A tryptophan, set one helical turn from a phenylalanine, marked the site examined on the target, a DUF5071 domain-containing protein from Burkholderiales. All structures and binding outcomes reported here were computed, not measured.

Target sequence: MTPLLPKNSNDVAAAQHLVELGYPAVEPVLKSLFQWLETSGSPVEMVMRRFFAELGAPALDLVRDALTVKIKPVRKHALLRFVLPFWPRSLIAELEQELMALVHGTDVYGLDIHALSLLMRNQVGHAGELESWYRFKTQRLEEHLEALRAIPSSA

Starting binder sequence: SKVLTPEQFAEIQLKHVNEEIADLQAMLDDDDVDDDDAAEIKIELALAFAQKMQIEQELHILRQQQ

Predicted complex (target, then binder):
């Protein structure tokens, strides 16, 4: 029995049924389920976040590709915050190159900070280099905080 | 062990954004891109150019301080 894909981002019943079937039964539709992670925290996305957080290795190539493409920052954000923190170190290590590329970016979406957190918490990559990026990004944020504090109070 | 200066960090960020712009431009030139993806690519490209300008301004300031 192959259940239908969710009809829209609110079709939680279809999404939950596919999660209950689980992997490997859902392998033929795994890529389709993964695409729901770009729906800005929709009800279906919330189900898929948990599913992929628990899935791990079967989703590795999908995650690697999603972190590499230059669009879909909402999906990258969801992966970095709600999926990858639950993956074991061995899988995070498989993503070191992709996560470091995000660390080299700016903080427009905060993706660099979340990627850095994953690397440091899992002790993946060169510790000295990660510490240097951590200090640099911390200093940038402190400069922004200082700029806010310099605004004359109107109260 | 690796300690970078603010200029070196900005140079790394500049290299990253230039690669991002090149990749986004190549994606936009692909005949197979659909309209929704093309619109998203254009938004990301505009953001990447804004980031590049900001990094270049930062580098200019840092190099003037030397």
């Amino acid at each position: 029995m192959t259940p239908l894909l969710p009809k829209n981002s609110n079709d939680v019943a279809a999404a939950q049924h596919l999660v209950e079937l689980g992997y490997p039964a859902v392998e033929p539709v795994l890529k389709s389920l993964f695409q729901w992670l770009e729906t800005s925290g929709s009800p279906v996305e919330m189900v898929m976040r948990r599913f992929f957080a628990e899935l791990g290795a079967p989703a590795l190539d999908l995650v690697r590709d999603a972190l590499t493409v230059k669009i879909k920052p909402v999906r990258k954000h969801a992966l970095l915050r709600f999926v990858l923190p639950f993956w074991p170190r061995s899988l995070i290590a498989e993503l070191e190159q992709e996560l470091m590329a995000l660390v080299h970016g700016t903080d427009v979406y905060g993706l660099d900070i979340h990627a850095l957190s994953l690397l440091m918490r899992n002790q993946v990559g060169h510790a000295g280099e990660l510490e240097s990026w951590y200090r640099f990004k911390t200093q940038r944020l402190e400069e922004h905080l200082e700029a806010l504090r310099a605004i004359p109070s109107s109260a | 062990s690796k300690v970078l200066t603010p200029e070196q960090f900005a140079e790394i960020q500049l290299k990253h954004v230039n690669e991002e712009i090149a990749d986004l431009q190549a994606m936009l030139d692909d005949d197979d891109v659909d309209d929704d993806d093309a619109a998203e690519i254009k938004i990301e490209l505009a953001l990447a150019f804004a980031q590049k300008m900001q990094i270049e301004q930062e580098l200019h300031i840092l190099r003037q301080q030397q």

The binder was a two-helix miniprotein of 66 residues, so all higher residue numbers refer to the target. The starting design, which could not be placed reliably on the target, served as the first lead.

Our model estimated that I12Q+E58Q diminished binding. The mutations removed a hydrophobic side chain from helix 1 and a charge from helix 2, but neither design had a dependable pose from which to explain the decline.

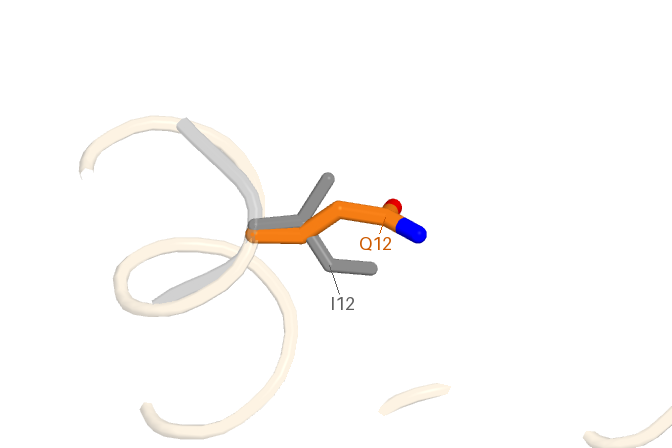
I12Q, with the old binder overlaid on the new pose and the old side chain gray and the new orange; target residues, blue elsewhere, are too distant to appear. Each close-up shows one of several predicted models, with close polar atoms joined by dashes; only those that persist from model to model count as bonds in the text.

For E40D+Q51I, predicted binding was on par with that of the current lead. Shortening an acid and adding a hydrophobic group, both in helix 2, left the pose uncertain, and the mutant was set aside.

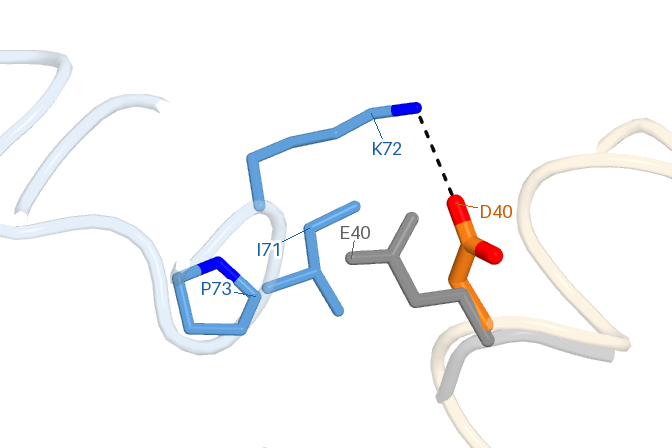
E40D with target Ile71, Lys72 and Pro73.

Predicted affinity for F9K+E40D+Q51I was improved, and this mutant became the current lead. Lys9, in helix 1, hydrogen-bonded to Ser132 and lay against Trp133 and Phe136, while Asp40 formed a salt bridge with Lys72 and Ile51 contacted Thr106 and Asp107. Only F9K distinguished it from the preceding mutant. Lysine probably suited the position because its hydrocarbon stem could cover aromatic rings while its amine reached the serine.

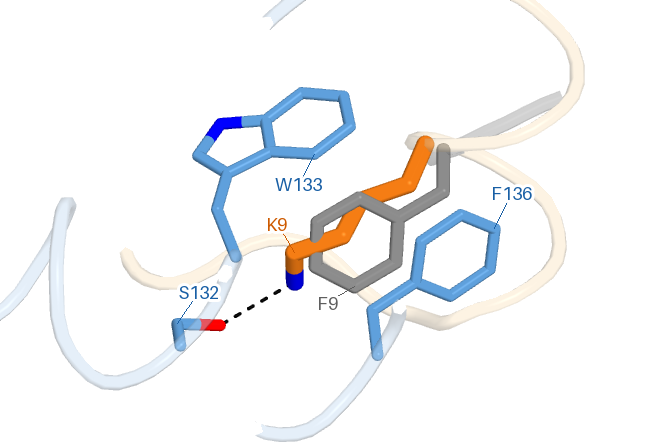
F9K with target Ser132, Trp133 and Phe136.

Q13K+D23T+L47I was estimated to diminish binding sharply, and no reliable pose remained. In the lead, Gln13 had rested on Trp133 and Phe136, Asp23 had paired with Lys70, and Leu47 had touched Tyr109. A positive charge near Arg140 or the β-branched replacements, which suit helices less well, may have been responsible.

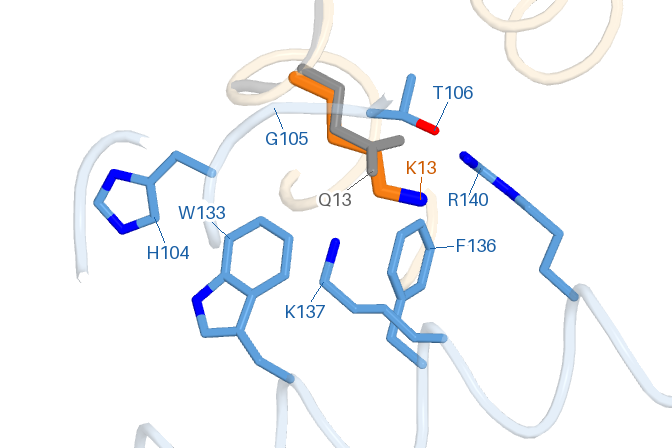
Q13K overlaid on the earlier pose, with target residues including Trp133, Phe136 and Arg140.

With K9E+Q13K+D37K+E44K, predicted binding was far weaker than that of the current lead, and the pose again became uncertain. The mutations replaced Lys9 and Gln13 on the aromatic patch and put lysines by the Lys70–Lys72 loop, where Asp37 had made slight contact. Glu44 had also hydrogen-bonded to Tyr109. Repulsion from the loop was plausible but was not tested alone.

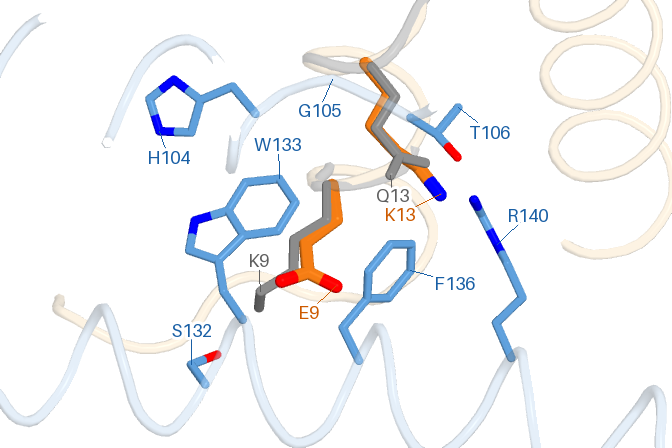
Q13K and K9E overlaid on the earlier pose, with target residues including Ser132, Trp133 and Phe136.

Modelled affinity for H16F+E44Q was severely compromised, with no dependable pose. His16 had hydrogen-bonded to the Ala101 backbone, which a phenylalanine side chain cannot do. Gln44 retained the shape of the glutamate but lacked its charge near the basic loop. Either change could have mattered.

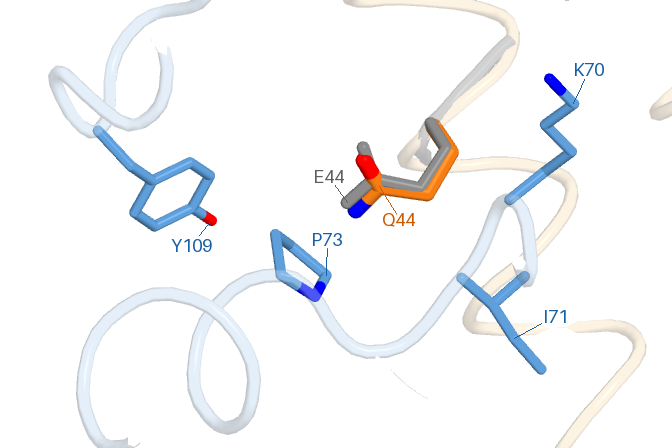
E44Q with target Lys70, Ile71, Pro73 and Tyr109.

The model estimated that L24F+L47E greatly reduced binding, leaving the binder without a defined placement. Leu24 had lain against Lys70 and Leu47 against Tyr109. Putting a carboxylate in place of the nonpolar contact with that ring was one likely cost.

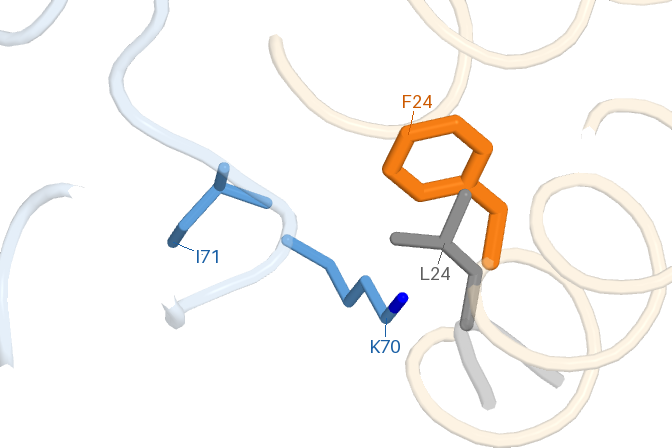
L24F with target Lys70 and Ile71.

For Q13M+E20N+I43V+I61E, predicted binding was stronger than that of the current lead, which it replaced. Met13 kept the contacts with Trp133 and Phe136 and added Gly105, Thr106 and Arg140, as might be expected of a flexible, nonpolar side chain. Asn20 hydrogen-bonded to Lys70, which Glu20 had only grazed. Positions 43 and 61 made no lasting target contact, so the gain probably arose at 13, 20 or both.

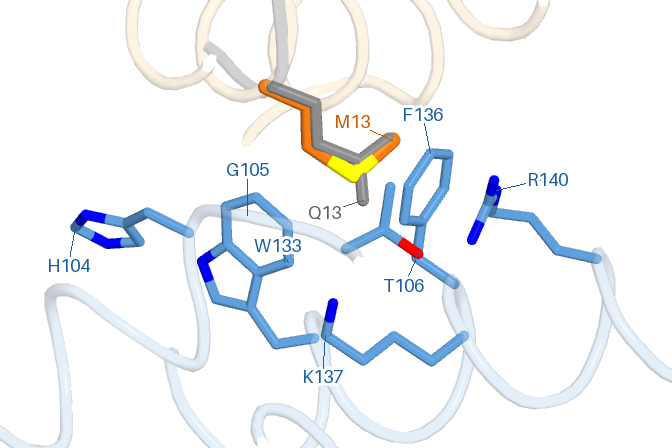
Q13M with target residues including Gly105, Thr106, Trp133, Phe136 and Arg140.

Computed affinity for D23A+I41A was improved, and both mutations were carried forward. Ala23 still touched Lys70 but gave up the salt bridge, and position 41 remained marginal to Ile71. Asp37 settled against Ile71, while Met27 left Lys70. These contacts did not clearly explain the gain, although alanine may have stabilized the helices.

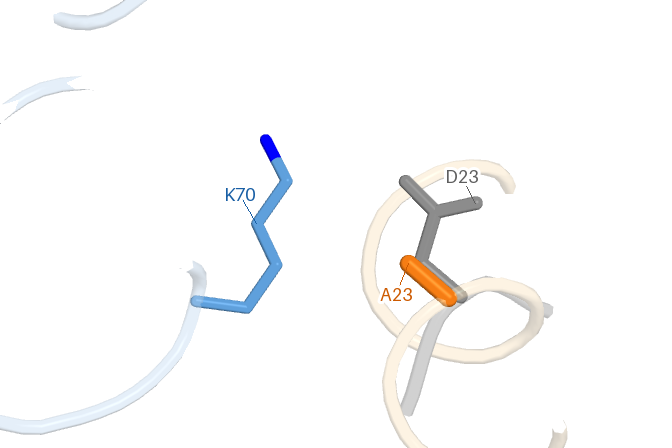
D23A with target Lys70.

I51L+I55Y was estimated to weaken binding. Leu51 lost Asp107 and only brushed Thr106. Tyr55 added a hydrogen bond to the Thr106 backbone, but the bond from Glu44 to Tyr109 disappeared, as did some helix 1 packing. The two isoleucines apparently fitted this target loop better.

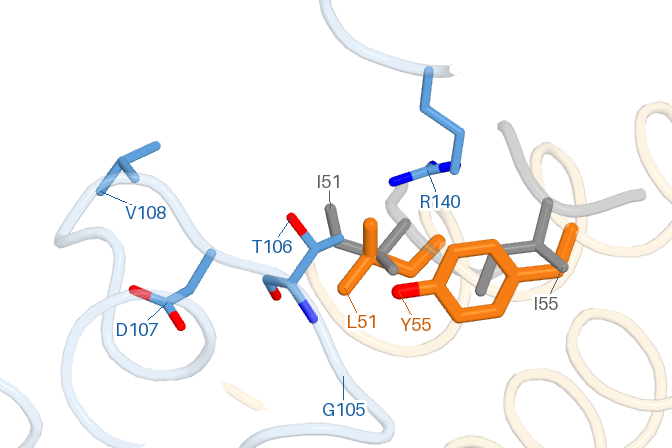
I55Y and I51L with target Gly105, Thr106, Asp107, Val108 and Arg140.

The predicted binding of D40H+E58Q was weaker than that of the current lead. His40 still touched Ile71 and Gln58 lay against Arg140, but the salt bridges to Lys72 and Arg140 were gone. This suggested that charge mattered at one or both positions.

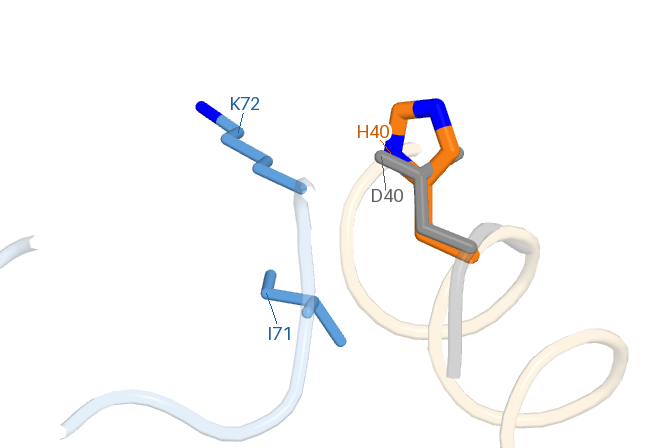
D40H with target Ile71 and Lys72.

Predicted affinity for P6W+N20W+L24W+Q54T was strongly compromised. Trp6 reached Arg140 as well as Phe136, Trp24 bonded to the Lys70 backbone, and position 54 stayed peripheral. However, Trp20 lost the hydrogen bond to Lys70, His16 lost its bond to Ala101, and Glu44 and Ile55 shed packing contacts. The large rings may have pushed the binder out of register.

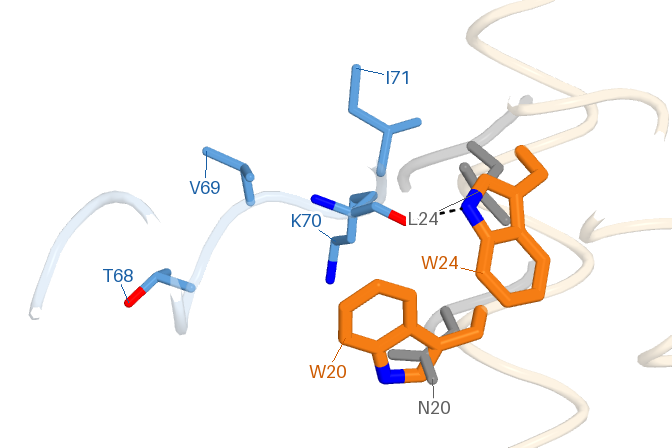
N20W and L24W with target Thr68, Val69, Lys70 and Ile71.

According to the model, V3Y+A10L+D37Y+E44T diminished binding. Tyr3 spread over His126, Gly128, Glu129 and Ser132, and Leu10 gained Phe136. At the other end, the short Thr44 lost Ile71 and Tyr109, and both Lys72 salt bridges, from positions 37 and 40, disappeared. The added packing apparently did not compensate.

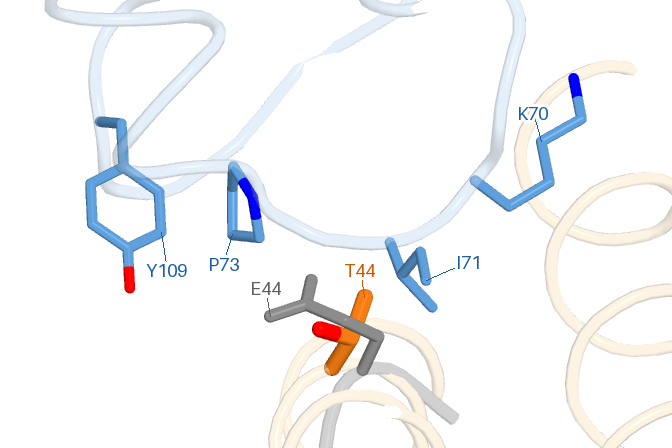
E44T with target Lys70, Ile71, Pro73 and Tyr109.

For S1D+L24Q, computed binding was much weaker than that of the current lead. Asp1 lost the slight contact of Ser1 with His126 and Glu129, and may have been repelled by the latter. Gln24 bonded to the Lys70 backbone, but Asn20 left Lys70 and Asp40 lost its salt bridge. One new hydrogen bond thus came at the apparent expense of established ones.

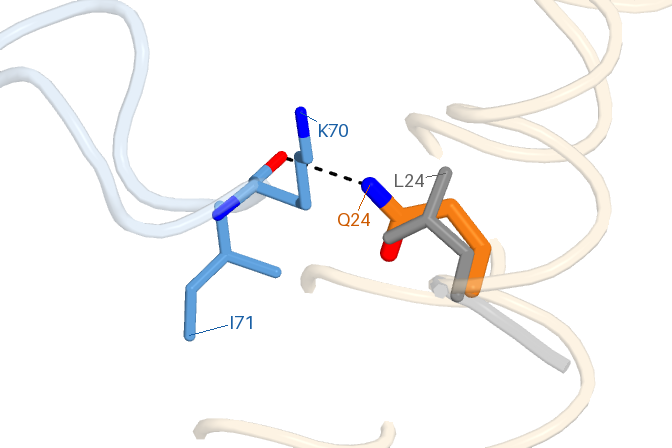
L24Q with target Lys70 and Ile71.

Modelled affinity for P6A+A41R+E58N was compromised. Ala6 still touched Phe136 and Arg41 gained Ile71, but Asn58 offered Arg140 only a hydrogen bond in place of a salt bridge. Despite new contacts from Glu44 and Ile51, Asn20 and Leu24 no longer packed against Lys70, and Glu61 approached the like-charged Glu143. No single cause could be assigned.

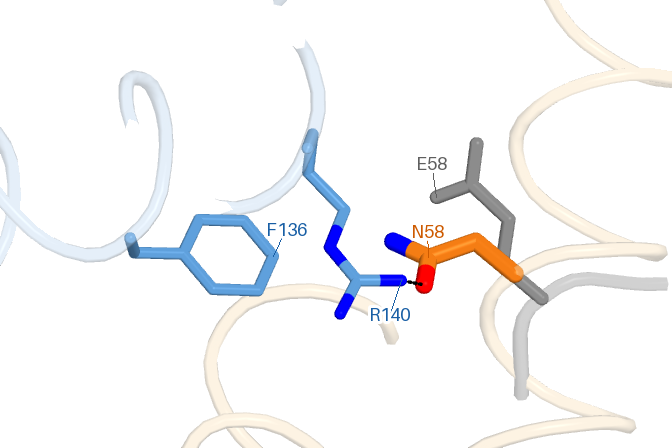
E58N with target Phe136 and Arg140.

Our model estimated that V3I+H16N boosted binding, and this mutant became the current lead. In the N-terminal loop, Ile3 packed against Gly128 and Ser132, whereas valine had barely reached the serine. Asn16 preserved the Ala101 backbone bond and the contacts with His104 and Gly105, while Met13 lost Arg140. Better packing at position 3 or a more compact polar group at 16 could have accounted for the gain.

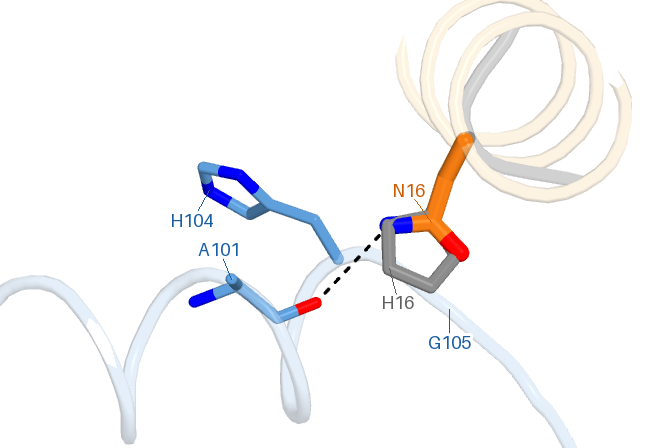
H16N with target Ala101, His104 and Gly105.

With L24Y+Q25R, predicted binding matched that of the current lead, which was retained. Tyr24 added Ile71 and a bond to the Lys70 backbone, and position 25 stayed out of the interface. Met13 regained Arg140, but Asn16 lost its Ala101 bond and Glu44 left Ile71. Position 24 could therefore accommodate a ring, so bulk there seemed insufficient to explain the earlier losses.

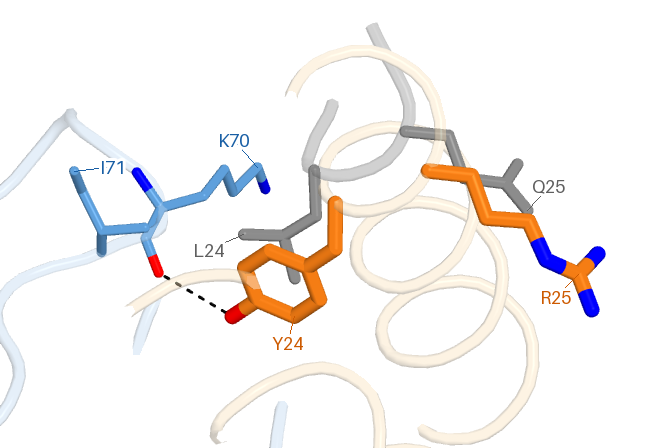
L24Y and Q25R with target Lys70 and Ile71.

Predicted affinity for N16L+M27Q+E44Y was markedly compromised. Leu16 could not bond to Ala101 and kept only His104, while Gln27 largely withdrew from Ile71. Tyr44 retained Ile71 and Pro73, but both it and Leu47 lost Tyr109. Contacts from both binder helices had thus eroded.

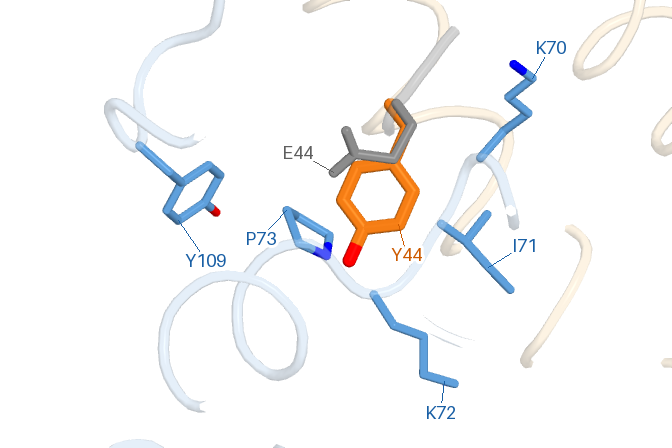
E44Y with target Lys70, Ile71, Lys72, Pro73 and Tyr109.

The best design overall carried V3I+F9K+Q13M+H16N+E20N+D23A+E40D+I41A+I43V+Q51I+I61E. It had a confidently modelled interface and was predicted to bind far better than the starting design.

Final binder sequence: SKILTPEQKAEIMLKNVNENIAALQAMLDDDDVDDDDAADAKVELALAFAIKMQIEQELHELRQQQ

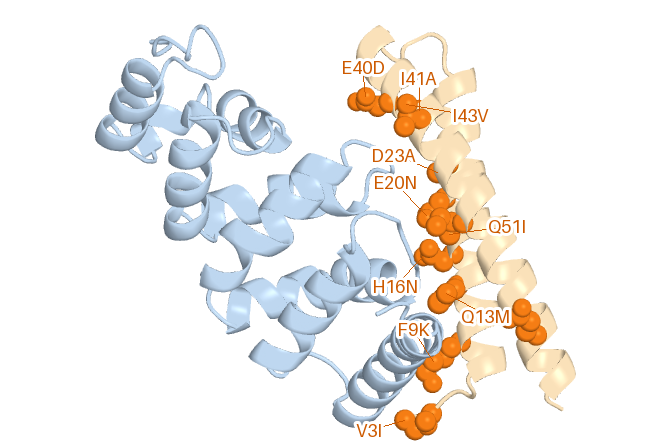
The final complex, with the target pale blue, the binder pale orange and side chains differing from the start as orange spheres.

Around the target's Trp133 and Phe136, the predictions favored nonpolar cover from Pro6, Ile12 and Met13, with Lys9 also bonding to Ser132 and Ile3 packing nearby. Position 16 did best with a compact hydrogen-bond donor for the Ala101 backbone. The Lys70–Lys72 loop was matched by Asn20, by packing from Ala23, Leu24 and Met27, and by aspartates at 37 and 40. Further along helix 2, the favored pattern was Glu44 and Leu47 at Tyr109, isoleucines at 51 and 55 against Thr106, and Glu58 paired with Arg140.

The predictions disfavored mutants that removed the acids at 37, 44 or 58, neutralized position 40, made position 16 nonpolar, placed lysine at 13, replaced Leu47 or introduced several tryptophans. Because these mutations came in groups, their individual costs remained inferences. New contacts generally brought no predicted benefit when they displaced the existing hydrogen bonds to Ala101 and Tyr109 or the salt bridges to Lys72 and Arg140.